The target is a PH domain-containing protein from Dermacoccus, possibly just one domain of it. Its site spans several strands and neighbouring loops, mixing acidic, basic and nonpolar side chains with a group of threonines.

Target sequence: MALINALTGNASLMKEEKAREQYGPWLLENERLEGAFELVLDSFCLTNLRLIALDREGPVNPKVDARSIPLASIVDVTARTAGIGIDDSDLTVTYITSPRLRAHTVEYSTMTFTFNKSFDIAGLYRHLMTIAQRNYASLNDA

The starting design is a helical minibinder of 82 residues: MTESERVELLAREALEISDEDFARGLAAFMESGEFTKEGAYDFMYIVLKARRQVLDRNGPPELRESVDFKYRLAREAYDKLQ

Modelled complex:
Amino acid sequence: MALINALTGNASLMKEEKAREQYGPWLLENERLEGAFELVLDSFCLTNLRLIALDREGPVNPKVDARSIPLASIVDVTARTAGIGIDDSDLTVTYITSPRLRAHTVEYSTMTFTFNKSFDIAGLYRHLMTIAQRNYASLNDA
Amino acid sequence: MTESERVELLAREALEISDEDFARGLAAFMESGEFTKEGAYDFMYIVLKARRQVLDRNGPPELRESVDFKYRLAREAYDKLQ
Repeated sequence: MALINALTGNASLMKEEKAREQYGPWLLENERLEGAFELVLDSFCLTNLRLIALDREGPVNPKVDARSIPLASIVDVTARTAGIGIDDSDLTVTYITSPRLRAHTVEYSTMTFTFNKSFDIAGLYRHLMTIAQRNYASLNDA
Repeated sequence: MTESERVELLAREALEISDEDFARGLAAFMESGEFTKEGAYDFMYIVLKARRQVLDRNGPPELRESVDFKYRLAREAYDKLQ
């Protein structure tokens, strides 16, 4: 959890014990959980390899879909801060979905995360954008 | 019908309904016996799913404004029960 603590001093970060309980079953051998974030409805975590989003299907006996975004596939991040007609803020992650990241033609997708107004998304935005900028530079260095 | 199929159908309907009809329907829900923590959470969940679909595909401004309005109302209703 050291990286997430360095990104924010925000009490809205998921506590380490809860994060390990919730995300532990989804981790690969030798994968490290870096931190997890409570969303308005759902949650996601960052590991050393990927972003894992747990997507619920409803309030009672919720079925969970686990979706992954490899960190190396992230190429852009968009933030919408609170105060644009809505109290909550959003991050939208843009990532490559096609099988070859350096292909001449690539496919993209996005995933949007909505945070409570109490969460300061700026640190998380900078962390994800640092990853995206590094990936973008790496993909173009041929 | 699976829960995922129900949510997808209701999210699509939430996008298609006019803002006025949505607000009227929400008001009726809030006056009903189904306005419980669980019911309001489900209602908000559906609208948030609809909103995420619009944001994920960078939907047109009118659709974004409409779904933001609907989500604000649904979130306010949910918050009243907290």

All structures and outcomes here come from computation, and no affinity is measured. Each step makes substitutions in the baseline, the best binder so far.

What happens with Glu3Leu + Tyr45Trp? Glu3, in the binder's first helix, touches target Glu57. Tyr45, in its third, lies against target Leu41 and hydrogen-bonds to the backbone of target Arg56.

Prediction: The variant finishes about level, so the baseline stays. Leu3 has no steady contact, while Trp45 covers more target surface but lacks the hydrogen bond.

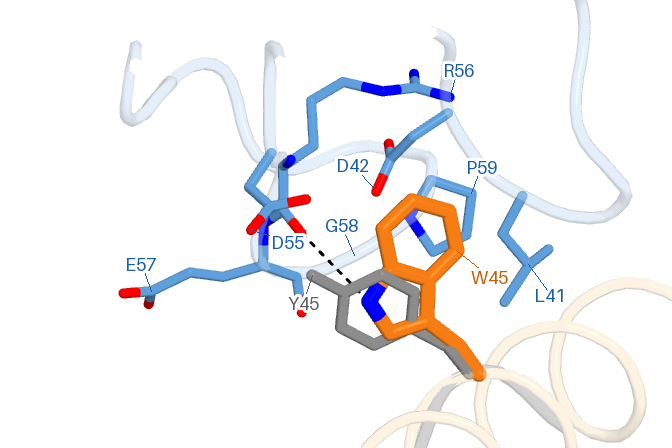
Tyr45Trp near target Leu41, Asp42 and Arg56, with the old side chain gray, the new one orange and target residues blue. Dashes in these pictures mark polar contacts in a single prediction; a bond that most other predictions lack is treated as absent in the text.

How does Tyr41Phe + Leu55Arg fare? Both sit in the third helix, Tyr41 against target Leu41 and Pro59, and Leu55 against target Thr112.

Prediction: It comes out behind. The model cannot place the binder reliably, so contacts offer no explanation.

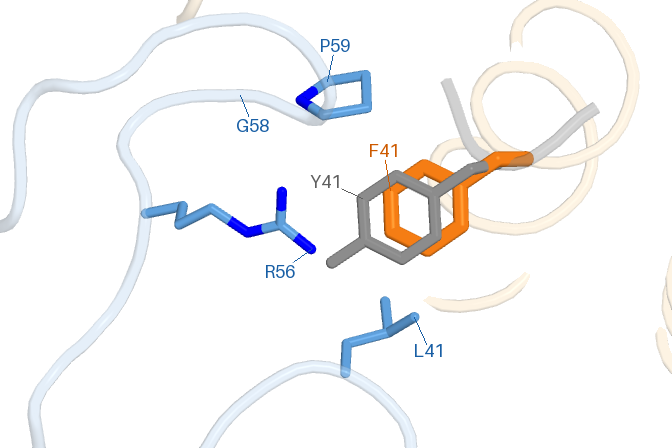
Tyr41Phe beside target Leu41 and Pro59.

What about Tyr45Phe + Arg72Phe? Tyr45 meets target Leu41 and Arg56, while Arg72, in the fourth helix, touches target Gly85.

Prediction: Little changes, and neither is kept. Phe45 loses the hydrogen bond but reaches target Gly58 and Pro59, and Phe72 adds target Ile86. The extra packing may simply offset the lost bond.

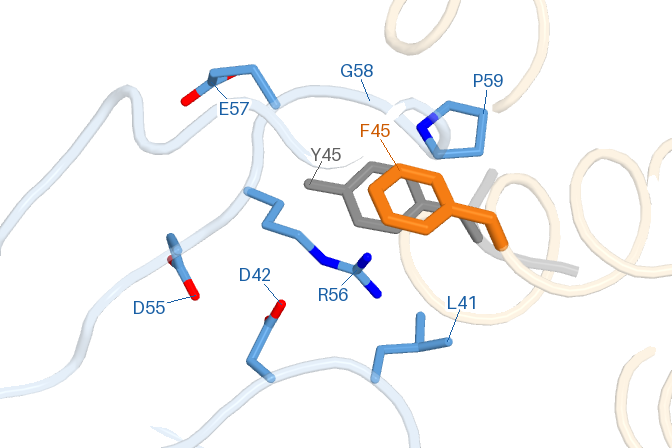
Tyr45Phe near target Leu41, Arg56 and Pro59.

What does Arg57Leu do? Binder Arg57, in the third helix, has no steady target contact.

Prediction: The two designs roughly tie, and the baseline stands. Leucine makes no lasting contact either, which probably explains the tie.

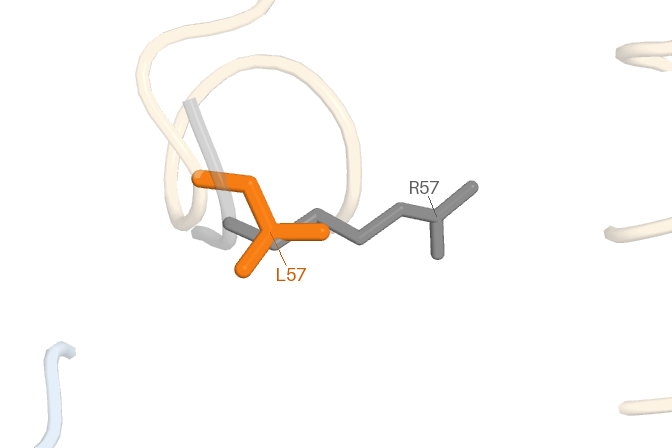
Arg57Leu, with no target residue close enough to draw.

And Tyr45Met + Arg75Leu? Tyr45 contacts target Leu41 and Arg56. Arg75, in the fourth helix, touches target Val40, forms a salt bridge with target Asp88 and hydrogen-bonds to target Asn116.

Prediction: This pair falls behind, with no trustworthy binding arrangement. Removing polar groups at both positions is a possible cause.

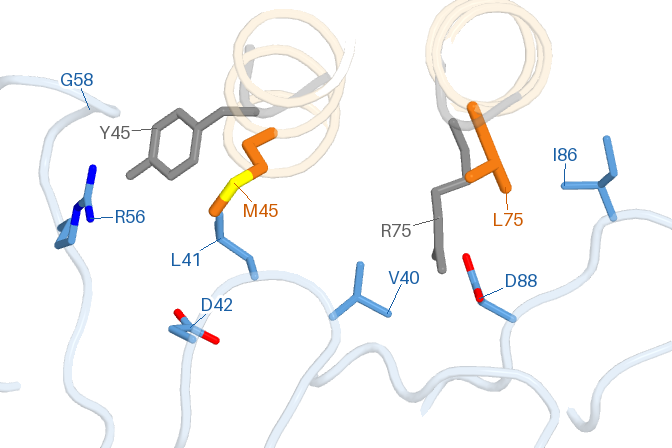
Tyr45Met + Arg75Leu with target Val40, Leu41, Arg56 and Asp88.

Where does Lys37Leu + Tyr45Lys lead? Lys37, in the third helix, has no steady partner, and Tyr45 again meets target Leu41 and Arg56.

Prediction: It comes out ahead and becomes the baseline. Leu37 rests against target Pro59. Lys45 keeps both of those tyrosine contacts and adds a salt bridge to target Asp55. A long chain with a positive tip seems suited to this partly nonpolar, partly acidic patch, though either substitution could contribute.

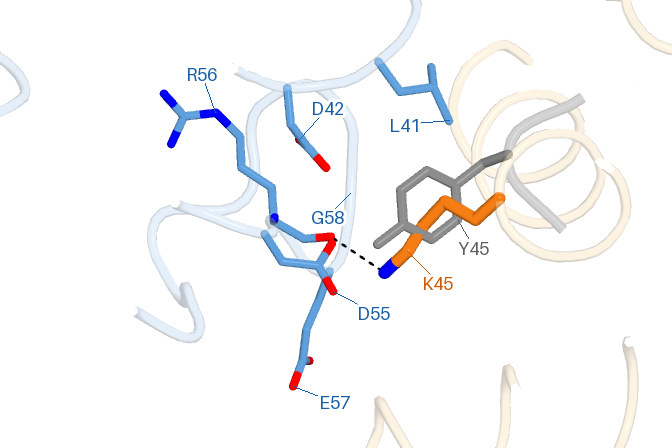
Tyr45Lys among target Leu41, Asp55 and Arg56.

What follows from Arg52His? In this baseline, Arg52 of the third helix leans on target Thr112 and hydrogen-bonds to its backbone.

Prediction: Histidine pulls ahead and is carried forward. It still touches target Thr112 and now hydrogen-bonds to target Thr114, suggesting that a compact polar ring fits these strand threonines well.

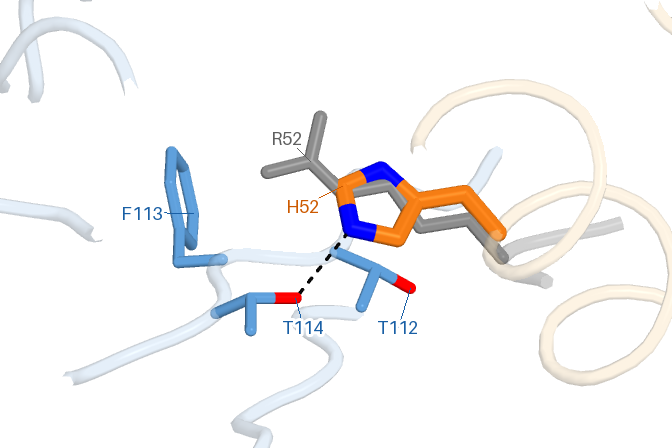
Arg52His beside target Thr112 and Thr114.

How about Asp56Asn + Arg75Val? Asp56, in the third helix, hydrogen-bonds to target Thr110 and Thr112. Arg75 touches target Val40 and pairs with target Asp88.

Prediction: The variant trails the baseline. Asn56 keeps only the bond to target Thr112, and Val75 has no steady contact. Either loss could be responsible.

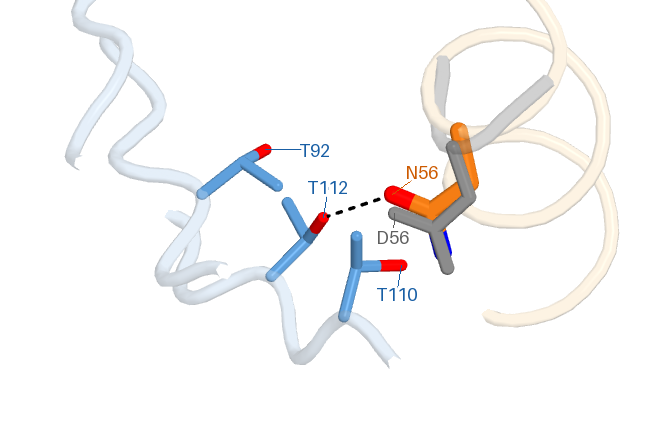
Asp56Asn near target Thr110 and Thr112.

What comes of Met44Leu? Met44, in the third helix, sits against target Leu41.

Prediction: It is about even, so methionine stays. Leucine makes the same contact, and either nonpolar side chain appears to serve.

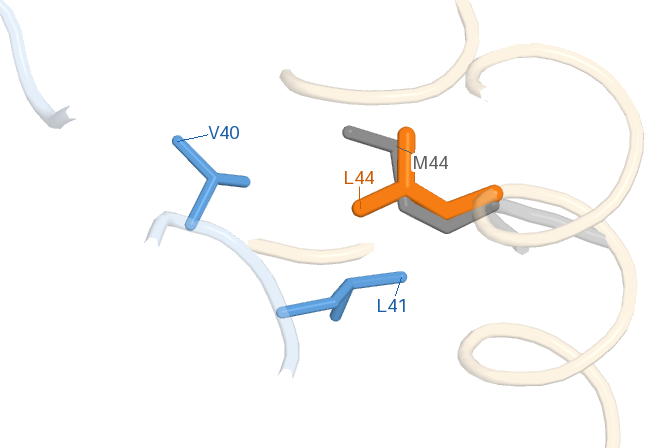
Met44Leu next to target Val40 and Leu41.

What is the effect of Ser4Ala + Leu37Pro? Ser4, in the first helix, grazes target Asp65, and Leu37 rests on target Pro59.

Prediction: Neither design leads, and the baseline holds. Ala4 has no steady contact and Pro37 only brushes target Pro59, so these contacts probably matter little.

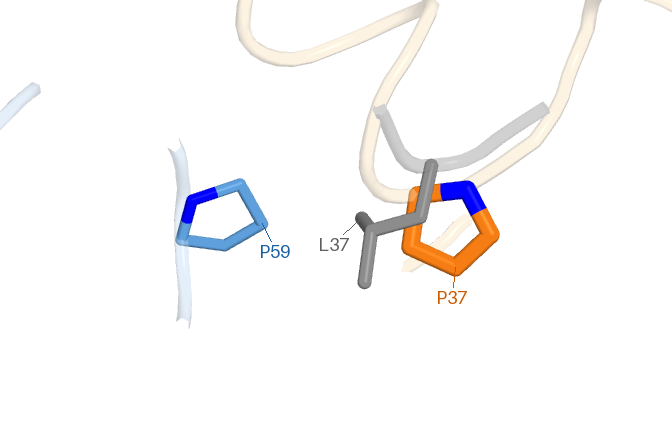
Leu37Pro beside target Pro59.

How does Ile46Val + Asp56Glu compare? Ile46, in the third helix, has no steady target contact, while Asp56 hydrogen-bonds to target Thr110 and Thr112.

Prediction: It comes out far ahead, and both substitutions enter the baseline. Glu56 keeps those bonds, nestles against both threonines and also bonds to the backbone of target Thr112. Elsewhere, binder Arg51 gains a hydrogen bond to the backbone of target Asp88. Glutamate's extra reach is the likelier cause, since Val46 makes no steady contact, but neither is tested alone.

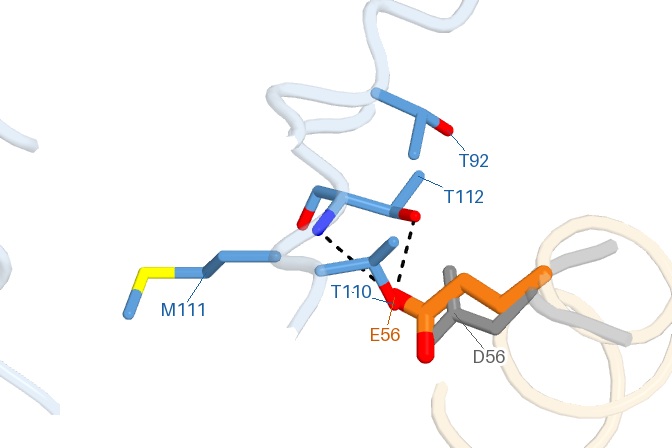
Asp56Glu with target Thr110, Met111 and Thr112.

What happens with Leu37Pro + Lys45His? Leu37 touches target Pro59, and Lys45 engages target Leu41, Asp55 and Arg56.

Prediction: The pair lands behind. Pro37 skims target Pro59, and His45 only grazes target Leu41 and Arg56, without the salt bridge or hydrogen bond. Proline was tolerated earlier, so suspicion falls on the shorter, mostly neutral histidine.

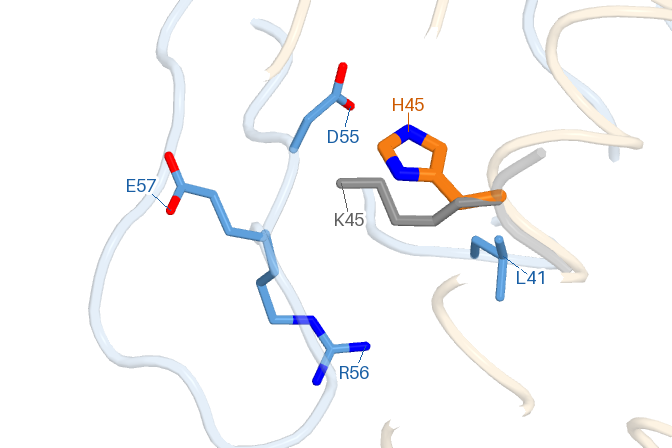
Lys45His near target Leu41, Asp55 and Arg56.

And Lys45Asn + Glu56His? Lys45 pairs with target Asp55 beside Leu41 and Arg56, while Glu56 bonds to target Thr110 and Thr112.

Prediction: This one drops far behind. Asn45 retains only target Leu41, and His56 only target Thr110. Weakening two polar anchors at once may explain the size of the drop.

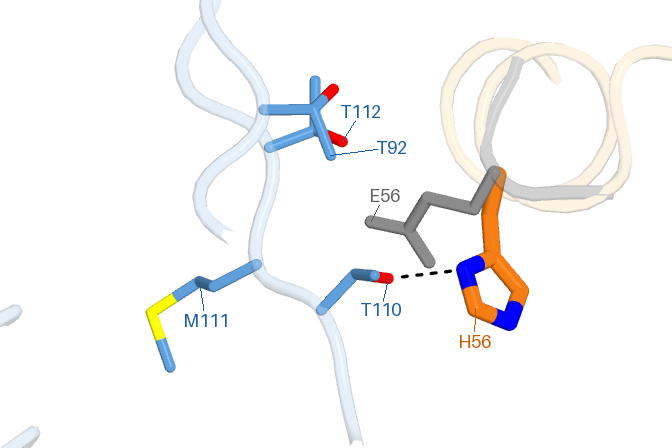
Glu56His beside target Thr110 and Thr112.

What does Glu3Tyr + Lys45Trp bring? Glu3 touches the like-charged target Glu57, and Lys45 contacts target Leu41, Asp55 and Arg56.

Prediction: The baseline stays far ahead. Tyr3 still touches target Glu57, while Trp45 lies against target Leu41 and Asp42 without lysine's polar bonds. Tryptophan roughly matched tyrosine earlier, but apparently cannot replace a salt bridge.

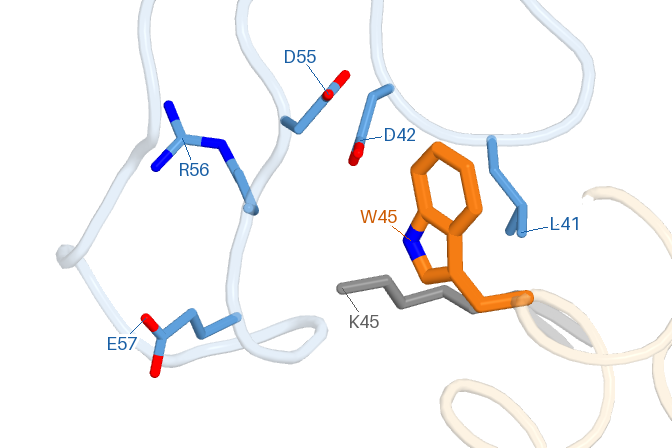
Lys45Trp among target Leu41, Asp42 and Asp55.

How does Leu48Tyr fare? Leu48, in the third helix, sits against target Leu41 and Thr114.

Prediction: Tyrosine comes out behind. It adds contact with target Val40 and a hydrogen bond to target Asp42, but binder Tyr41 loses its bond to that aspartate, and binder Arg51 its bond to target Asp88. The larger ring may disturb the surrounding fit.

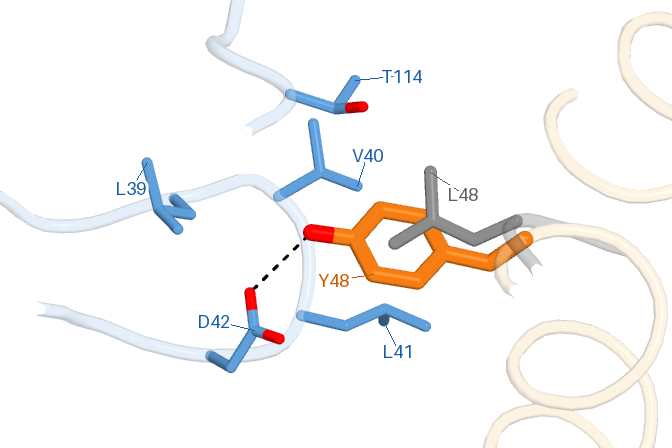
Leu48Tyr near target Val40, Leu41, Asp42 and Thr114.

What about Arg72Lys + Arg75Tyr? Arg72 now hydrogen-bonds to the backbone of target Gly85, and Arg75 contacts target Val40 and Asp88.

Prediction: It finishes behind. Lys72 merely brushes target Gly85, and Tyr75 finds no steady partner. Position 72 accepted phenylalanine earlier, so the missing salt bridge to target Asp88 is the stronger suspect.

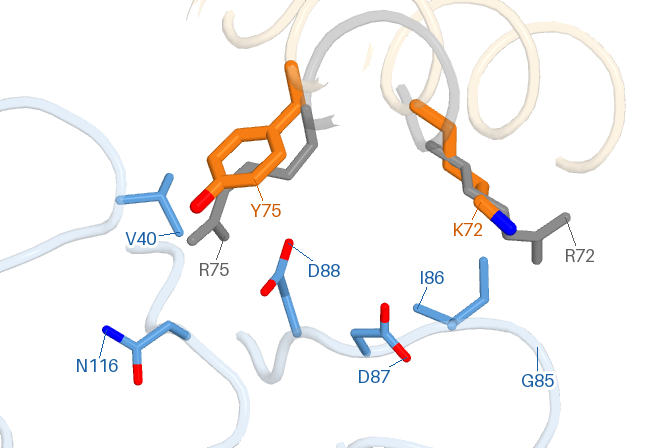
Arg72Lys + Arg75Tyr with target Val40, Gly85 and Asp88.

Where does His52Arg + Glu56Ala lead? His52 touches target Thr112 and bonds to target Thr114, while Glu56 bonds to target Thr110 and Thr112.

Prediction: The variant ends far behind. Arg52 bonds to the backbone of target Thr112 instead, Ala56 hardly reaches target Thr110, and binder Lys45 loses its salt bridge. Both probably contribute, since arginine already trailed histidine and alanine's side chain cannot hydrogen-bond.

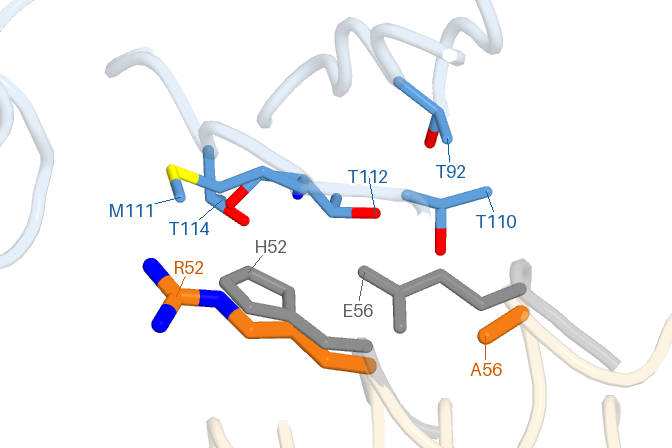
His52Arg + Glu56Ala beside target Thr110, Thr112 and Thr114.

The best design overall carries Lys37Leu + Tyr45Lys + Ile46Val + Arg52His + Asp56Glu. It comes out far ahead of the start in the prediction, with a confidently modelled interface.

Final sequence: MTESERVELLAREALEISDEDFARGLAAFMESGEFTLEGAYDFMKVVLKARHQVLERNGPPELRESVDFKYRLAREAYDKLQ

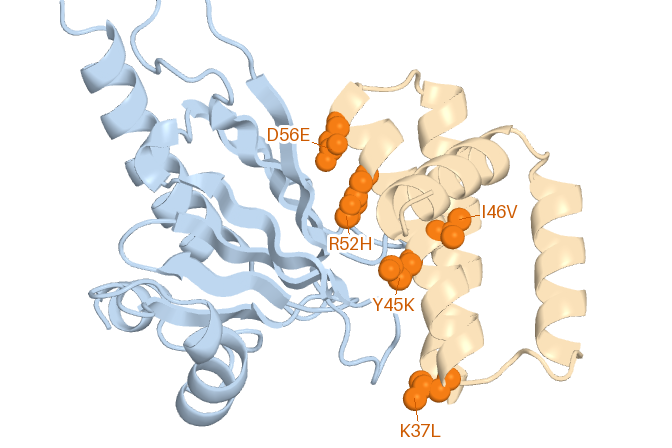
The final complex, target pale blue and binder pale orange, with side chains that differ from the start as orange spheres.

The predictions favor a binder whose third helix combines polar anchors with nonpolar packing. Position 45 does best with lysine, reaching past target Leu41 to Asp55. The target's Thr110, Thr112 and Thr114 favor glutamate at binder position 56 and histidine at 52. Binder Tyr41, methionine or leucine at 44, and Leu48 cover target Leu41. Binder Arg51 and Asp68, never varied, pair with target Asp90 and Arg80 respectively.

In the fourth helix, the predictions favor keeping Arg75 opposite target Asp88: every replacement falls behind, though always alongside another substitution. They also argue against trading Lys45 for a neutral side chain, stripping hydrogen bonds from position 56, or putting a bulky ring at 48. Covering more of this target appears less useful than placing the matching polar group at the distance it needs.